# Mutations in a minibinder against a Pecora peptidase A1 domain-containing protein

The target is a peptidase A1 domain-containing protein from Pecora.

Target sequence: MFGGVDHRYYKGELNWIPLIQAGNWIVNVDRISMRRKIIACSGGCEALVDTGTALIKGPRRLVNNIQKLIGTTPQDSKHYVSCSAVKTLPSIIFTINGINYPVPARAYILKDSRGNCYTTFKENTVRTSRETWILGDVFLRLYFSVFDRGNDRIGLARAV

Starting binder sequence: MARLAAFDLGDYRFRARRFEGDHATLDLENERGRIVAEVLLRADNEALFRRRLREVLREIRRR

Computed backbone of the complex, before any changes:
């Protein structure tokens, strides 16, 4: 209940997030939560904000835990769930620079070519030494985003 | 509805790079043509589109 409700009133206003290092769109994520419980990033973690990636990617162990919490059935590299679950599954909330950015089920569940529903959380295979996430289009489509090269920061606001 | 190739606001130019469904990616160029920001926004309403781009320009110009 407390995880993101009060912070969801930032309509039209950009919230600026500093880059960890100039030249890379990498930010600190304070925590990732679901059902009011921290499920990843309890001490903070890095996330690459990447317009060239479609999905949300994270460490294998943590992504598998998310799939278990959602209750998916693995098949052929995808994690399937009933399409009706879109209406009942909780948001997964990324807290960044003190602000909650929910990703609702309607955003993290997609349909394959046969009409079956699956989650779009996927294992990140690029870096495994630290808890590293990639925030791709599944995340970015929910928010108005400004990649401010001149000030080494990313601005995020609600799309509507 | 926001089918913009490029447009100017003050000394800056927004140039559309691509559209993906109802979302657009635009580059913000300064007066020397250098890209100083990239903007991802929904492109289905021209008035909202223009308002959001003015917000970006105001924020980019702040010290």

Every structure and outcome described here is computed, with no laboratory measurement behind it.

1. The first design introduces p.Leu40Ile into the binder's fourth strand. Leu40 packs against target Thr51, Leu140 and Phe147 and forms a backbone hydrogen bond with Ser145. The model estimates that the mutation strengthens binding, so this design becomes the parent, the best so far and the basis for further changes. Ile40 keeps these contacts except Leu140, and binder Arg42 gains one with target Ala159. A β-branched residue may suit the strand better.

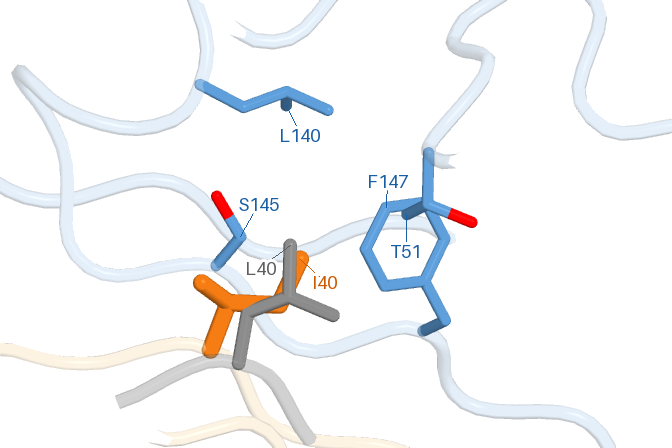
Close-up of p.Leu40Ile with target Thr51, Leu140, Ser145 and Phe147, showing the old side chain in gray, the new in orange and target residues in blue. The close-ups each come from a single predicted structure, whose polar contacts are dashed; the discussion ignores those that don't recur across predictions.

2. In the same strand, p.Glu38Thr replaces a glutamate that lies against target Phe147 and pairs with its backbone. The modelled complex appears more stable than the parent's, and the mutation is kept. Thr38 retains the pairing and hydrogen-bonds to target Arg149, although binder Arg17 now sits near that like charge. Threonine probably helps by combining a preference for strands with a short polar side chain.

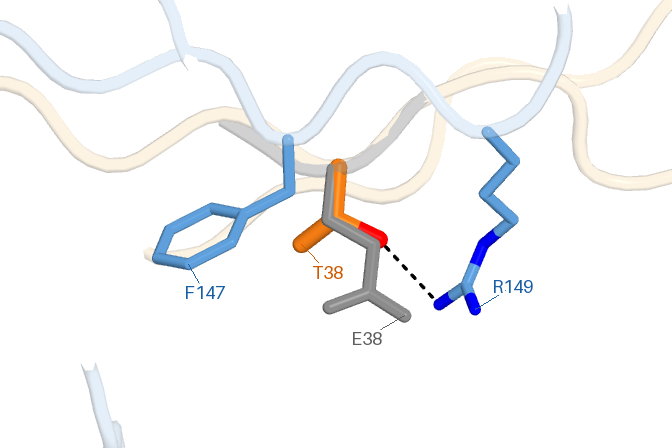
Close-up of p.Glu38Thr with target Phe147 and Arg149.

3. The mutation p.Arg42Thr alters a fourth-strand residue that only grazes target Ala159 and Val160. If tested, it is expected to fall far behind the parent, and it is discarded. Thr42 makes no lasting contact, and binder Glu55 leaves target Leu14. These small losses do not explain so large a drop.

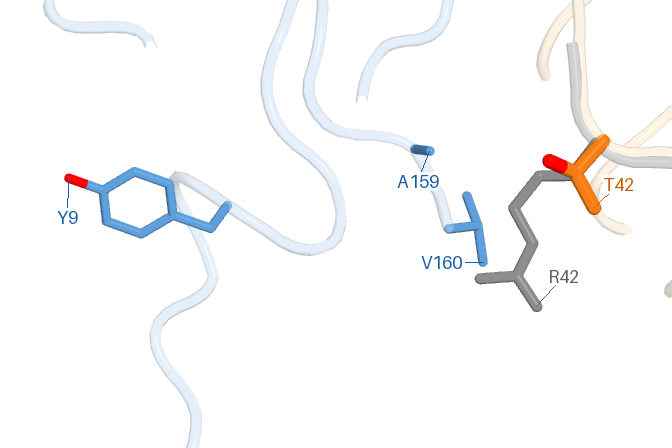
Close-up of p.Arg42Thr with target Tyr9, Ala159 and Val160.

4. This design combines p.His23Phe, p.Arg42Thr and p.Ile60Val. In the parent's third strand, His23 rests on target Arg141 and hydrogen-bonds to its backbone; Arg42 brushes the target's C-terminus, and Ile60, in the helix, meets target Asp148. The binder is predicted to bind far worse, and the parent stays. No reliable pose emerges. Since p.Arg42Thr alone is very costly in this parent, the other mutations need not be harmful.

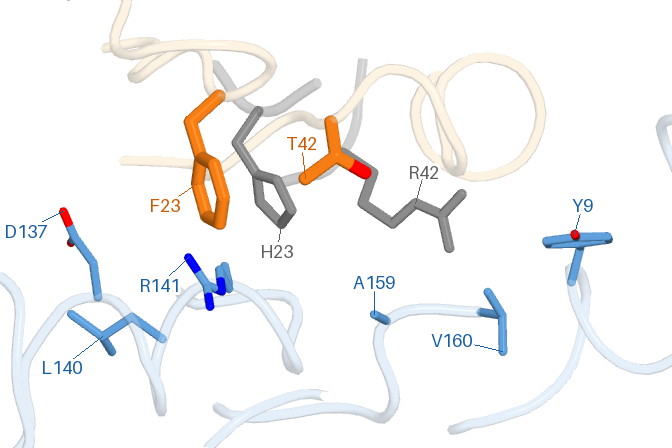
Close-up of p.His23Phe and p.Arg42Thr, laid onto the parent's pose, with target Tyr9, Asp137, Leu140, Arg141, Ala159 and Val160.

5. Three side chains shrink with p.Ile40Ser, p.Val56Ala and p.Ile60Val. Ile40 touches target Thr51 and Phe147, Val56 in the helix touches Phe144 and Val146, and Ile60 touches Asp148. The prediction places this design far above the parent, and all three mutations are carried forward. Ser40 keeps only its backbone bond to Ser145, Ala56 keeps Val146, and Val60 keeps Asp148. Binder Thr38 gains packing on Phe147, while His23 and Glu59 lose hydrogen bonds. Less bulk may let strand and helix settle together against the target, but no single mutation can be credited.

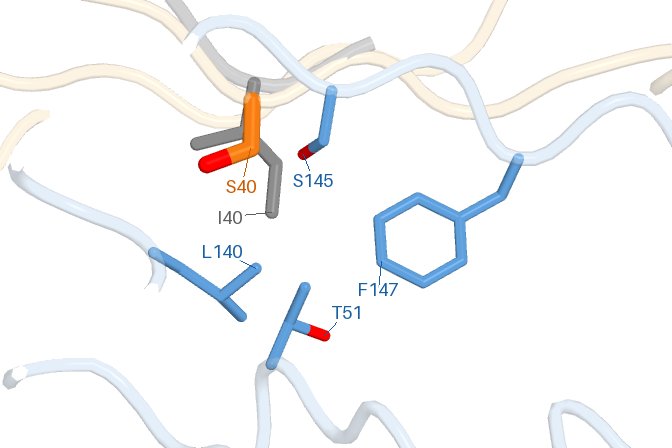
Close-up of p.Ile40Ser with target Thr51, Leu140, Ser145 and Phe147.

6. The mutation p.Arg42Thr returns in the new parent, where Arg42 packs against target Ala159. The model estimates essentially unchanged binding, and the mutation is not adopted. Thr42 hydrogen-bonds to the backbone of target Arg141, while binder His23 and Thr25 reach target Leu140 and Thr51. These contacts may offset the loss. Comparison with design 3 shows how much a mutation's cost can depend on the surrounding sequence.

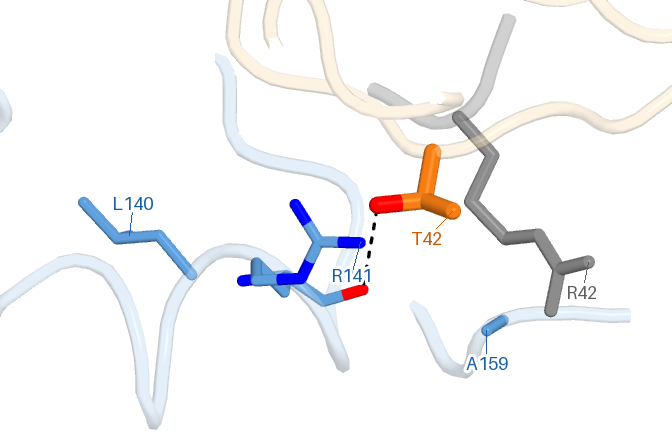
Close-up of p.Arg42Thr with target Leu140, Arg141 and Ala159.

7. Next come p.Asp22Ala, p.His23Phe and p.Glu55Gln. Binder Asp22, in a loop, has no persistent contact, His23 lies on target Arg141, and Glu55, in the helix, lies on target Leu14. The predicted complex appears about as stable as the parent's, which is retained. Ala22 remains free, Phe23 still covers Arg141, and Gln55 adds a hydrogen bond to the backbone of target Gly12. Binder Glu59 also regains its bond to target Trp16. The added contacts bring no net benefit, though opposing effects could be cancelling.

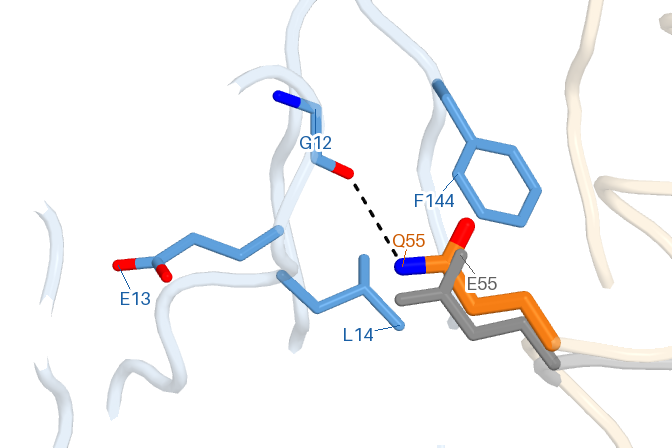
Close-up of p.Glu55Gln with target Gly12, Glu13, Leu14 and Phe144.

8. The mutations p.Glu55Val, p.Val60Ala and p.Arg63Lys affect the binder's helix and tail. Glu55 contacts target Leu14, Val60 contacts Asp148, and Arg63 hydrogen-bonds to Asn151. In a test, this design is expected to trail the parent by a wide margin, and it is set aside. Its placement on the target is uncertain. Valine is a poor helix former and alanine may be too small at position 60, but both explanations are conjecture.

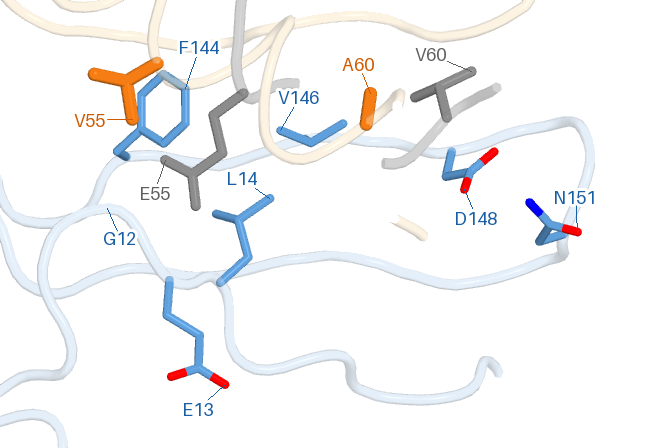
Close-up of p.Glu55Val and p.Val60Ala with target Gly12, Glu13, Leu14, Phe144, Val146, Asp148 and Asn151.

9. On its own, p.Arg63Lys replaces the terminal arginine that hydrogen-bonds to target Asn151. The binder is predicted to bind much like the parent, which stays. Lys63 scarcely reaches Asn151, so that bond seems dispensable. This points to position 55, position 60 or the combination as the cause of the drop in design 8.

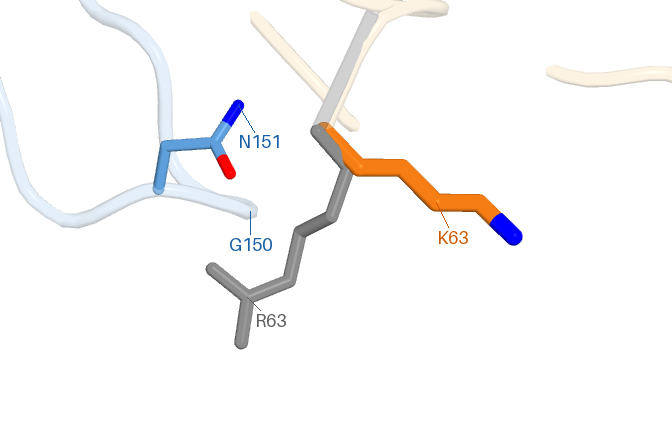
Close-up of p.Arg63Lys with target Gly150 and Asn151.

10. In the helix, p.Arg52Gly removes a side chain that packs on target Phe144 and hydrogen-bonds to the backbones of Gly12 and Arg158. The prediction ranks it far below the parent, and it is dropped. Gly52 hardly meets Phe144, and binder residues 55, 56 and 60 lose their packing, although Val39 and Glu59 gain some. Arginine probably anchors the helix by covering the aromatic ring and reaching backbone carbonyls; glycine may also loosen the helix itself.

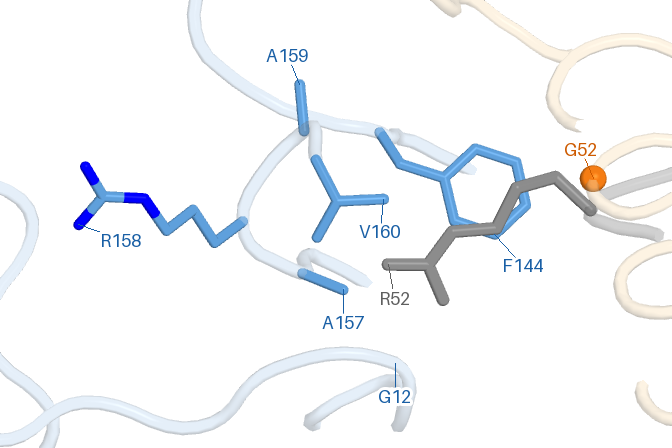
Close-up of p.Arg52Gly with target Gly12, Phe144, Ala157, Arg158, Ala159 and Val160.

11. The mutation p.Ala37Ile enlarges a fourth-strand residue that lightly touches target Phe147, Asp148 and Arg149. The model estimates much weaker binding, so Ala37 stays. Ile37 makes only glancing contact with Val146 and Phe147. Binder His23, Thr25 and Arg42 gain contacts, while Glu55 loses target Leu14. This rearrangement suggests that the extra bulk shifts the binder without finding a pocket to fill.

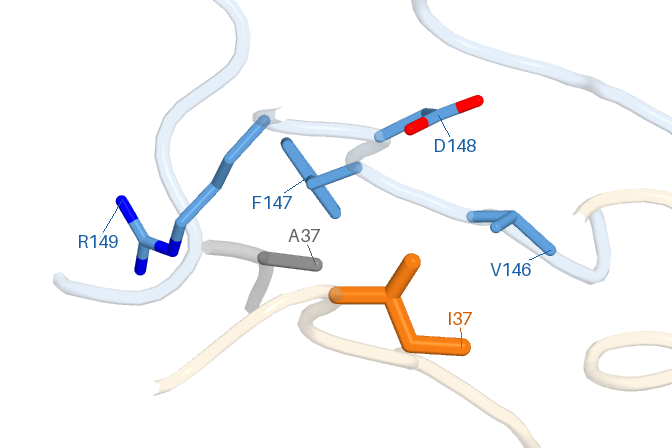
Close-up of p.Ala37Ile with target Val146, Phe147, Asp148 and Arg149.

12. This design carries p.Arg18Glu, p.Ile35Val and p.Arg63Met. Arg18, in the binder's second strand, hydrogen-bonds to the backbone of target Thr51; Ile35, in a loop, rests on Arg149; and Arg63 bonds to Asn151. The modelled complex appears far less stable than the parent's, and none of the mutations is kept. Glu18 has no stable contact, Val35 still meets Arg149, and Met63 lies against Gly150 and Asn151. Repulsion between Glu18 and nearby target Asp137 is plausible, but its effect is not isolated.

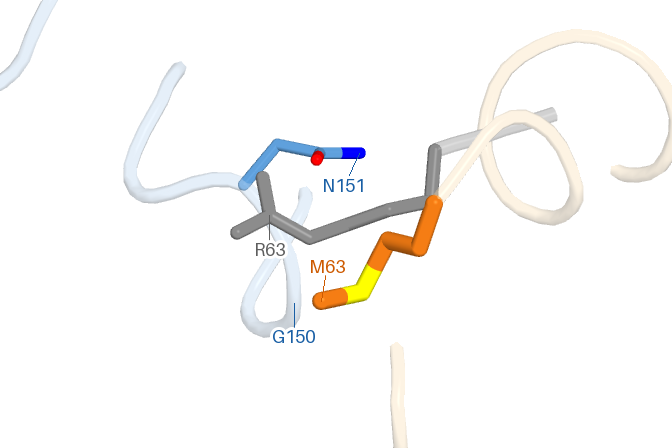
Close-up of p.Arg63Met with target Gly150 and Asn151.

13. Here p.Ile35Val is joined by p.Val36Leu and p.Glu55Gln. Ile35 packs on target Arg149, Val36 pairs with that residue's backbone, and Glu55 touches target Leu14. If tested, the design is expected to come out ahead, and it becomes the parent. Val35 and Leu36 preserve their contacts, while Gln55 bonds to the Gly12 backbone and packs on Phe144. Binder Arg52 exchanges its Gly12 bond for one to Val160, and Val39 moves from target Val146 to Phe144. Closer packing around Phe144 may explain the gain, although p.Glu55Gln brings none in the combination of design 7.

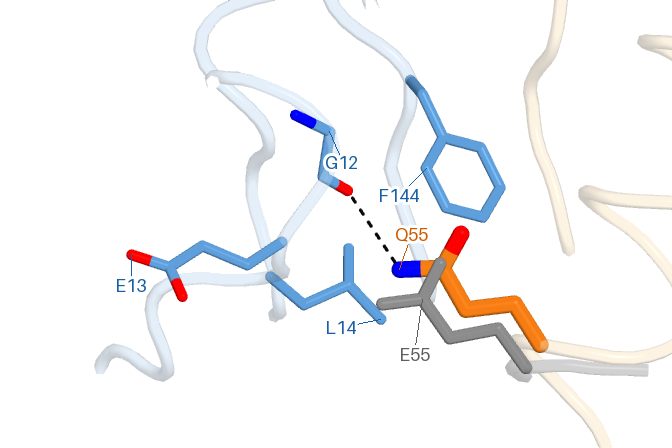
Close-up of p.Glu55Gln with target Gly12, Glu13, Leu14 and Phe144.

14. The mutation p.Arg18Gly removes a side chain that now forms a salt bridge with target Asp137 as well as its bond to Thr51. Predicted binding resembles that of the parent, which is retained. Gly18 makes neither contact, so both seem to contribute little. If position 18 matters in design 12, the added negative charge is a likelier cause than the missing arginine.

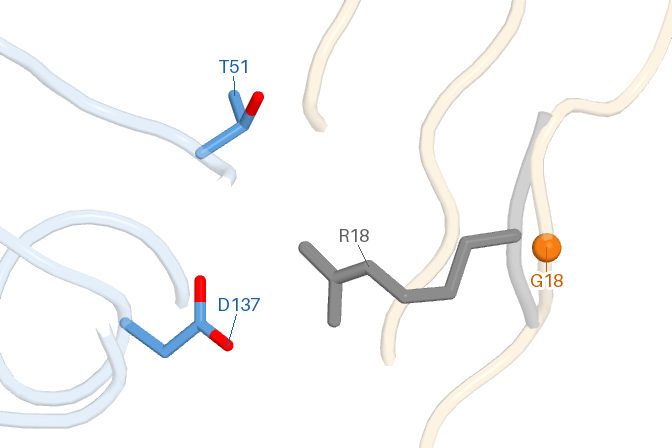
Close-up of p.Arg18Gly with target Thr51 and Asp137.

15. The next mutations are p.Leu36Phe, p.Arg52His and p.Glu59Leu. Leu36 pairs with the backbone of target Arg149, and Arg52 contacts Phe144 and Val160. Glu59, in the helix, packs on target Leu14 and Trp16 and hydrogen-bonds to Trp16 and, through backbone, to Arg153. The prediction puts the design far below the parent, and it is abandoned. No dependable pose is obtained. Histidine lacks arginine's reach and leucine cannot accept a side-chain hydrogen bond, so either could contribute, as could the bulk of Phe36.

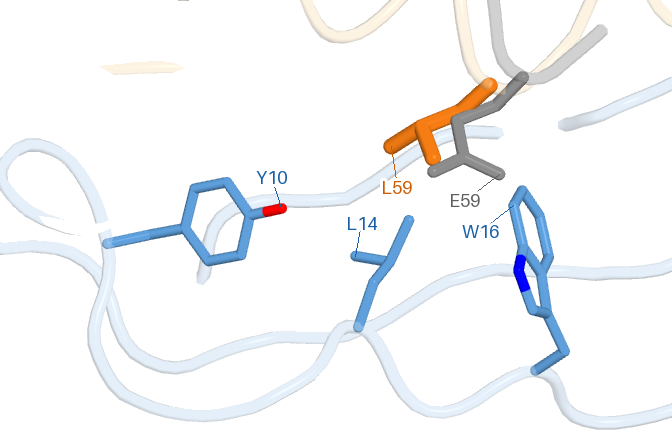
Close-up of p.Glu59Leu with target Tyr10, Leu14 and Trp16.

16. This design combines p.Leu36Met, p.Ser40Asn and p.Arg51Ile. Leu36 and Ser40 pair with the backbones of target Arg149 and Ser145, while binder Arg51, in the helix, has no consistent contact. The model estimates weaker binding, and the parent stands. Both pairings survive, and Asn40 adds a hydrogen bond to Ser145. Binder Val39 and Val60 gain packing, but Asp22 loses a salt bridge with target Arg141 and Thr38 loses its packing on Phe147. Asparagine may crowd the strand interface, though its share of the loss is unknown.

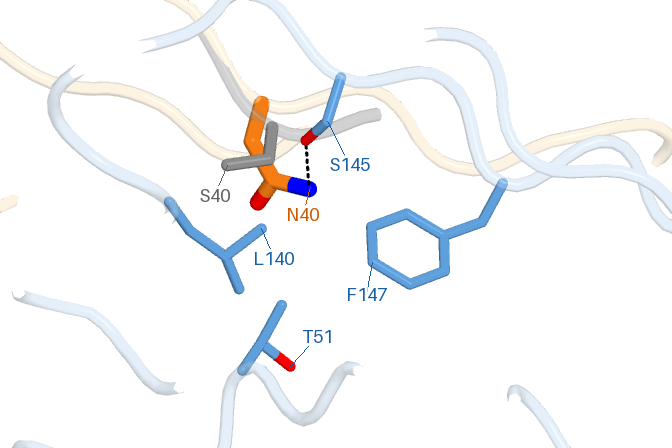
Close-up of p.Ser40Asn with target Thr51, Leu140, Ser145 and Phe147.

Design 13 is the best overall, with a confidently modelled interface and predicted binding far better than that of the starting binder. It carries p.Ile35Val, p.Val36Leu, p.Glu38Thr, p.Leu40Ser, p.Val56Ala, p.Ile60Val and p.Glu55Gln.

Final binder sequence: MARLAAFDLGDYRFRARRFEGDHATLDLENERGRVLATVSLRADNEALFRRRLRQALREVRRR

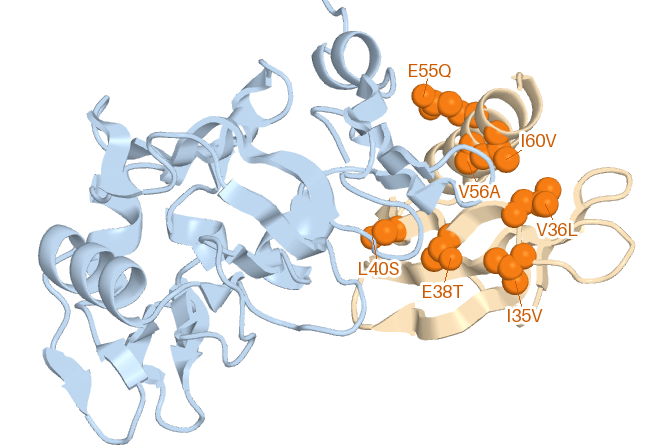
The whole final complex, with the target in pale blue, the binder in pale orange and side chains that differ from the start as orange spheres.

Against this target, the predictions favor a binder strand whose positions 36, 38 and 40 pair with the backbones of target Arg149, Phe147 and Ser145. Compact side chains suit this strand: alanine at 37, threonine at 38 and, alongside the smaller helix residues Ala56 and Val60, serine at 40. Target Phe144 is covered by binder Val39, Leu41, Arg52 and Gln55. The helix appears to need a long hydrogen-bond donor at 52, and the best design keeps Glu59 against target Leu14 and Trp16.

The predictions argue against bulk at binder position 37 and glycine at 52. On the weaker evidence of combined mutations, they also discourage an acid at 18, valine at 55 with alanine at 60, and replacing Arg52 and Glu59 together. The polar contacts of Arg18 and Arg63 appear optional, whereas tolerance at position 42 depends on the rest of the binder.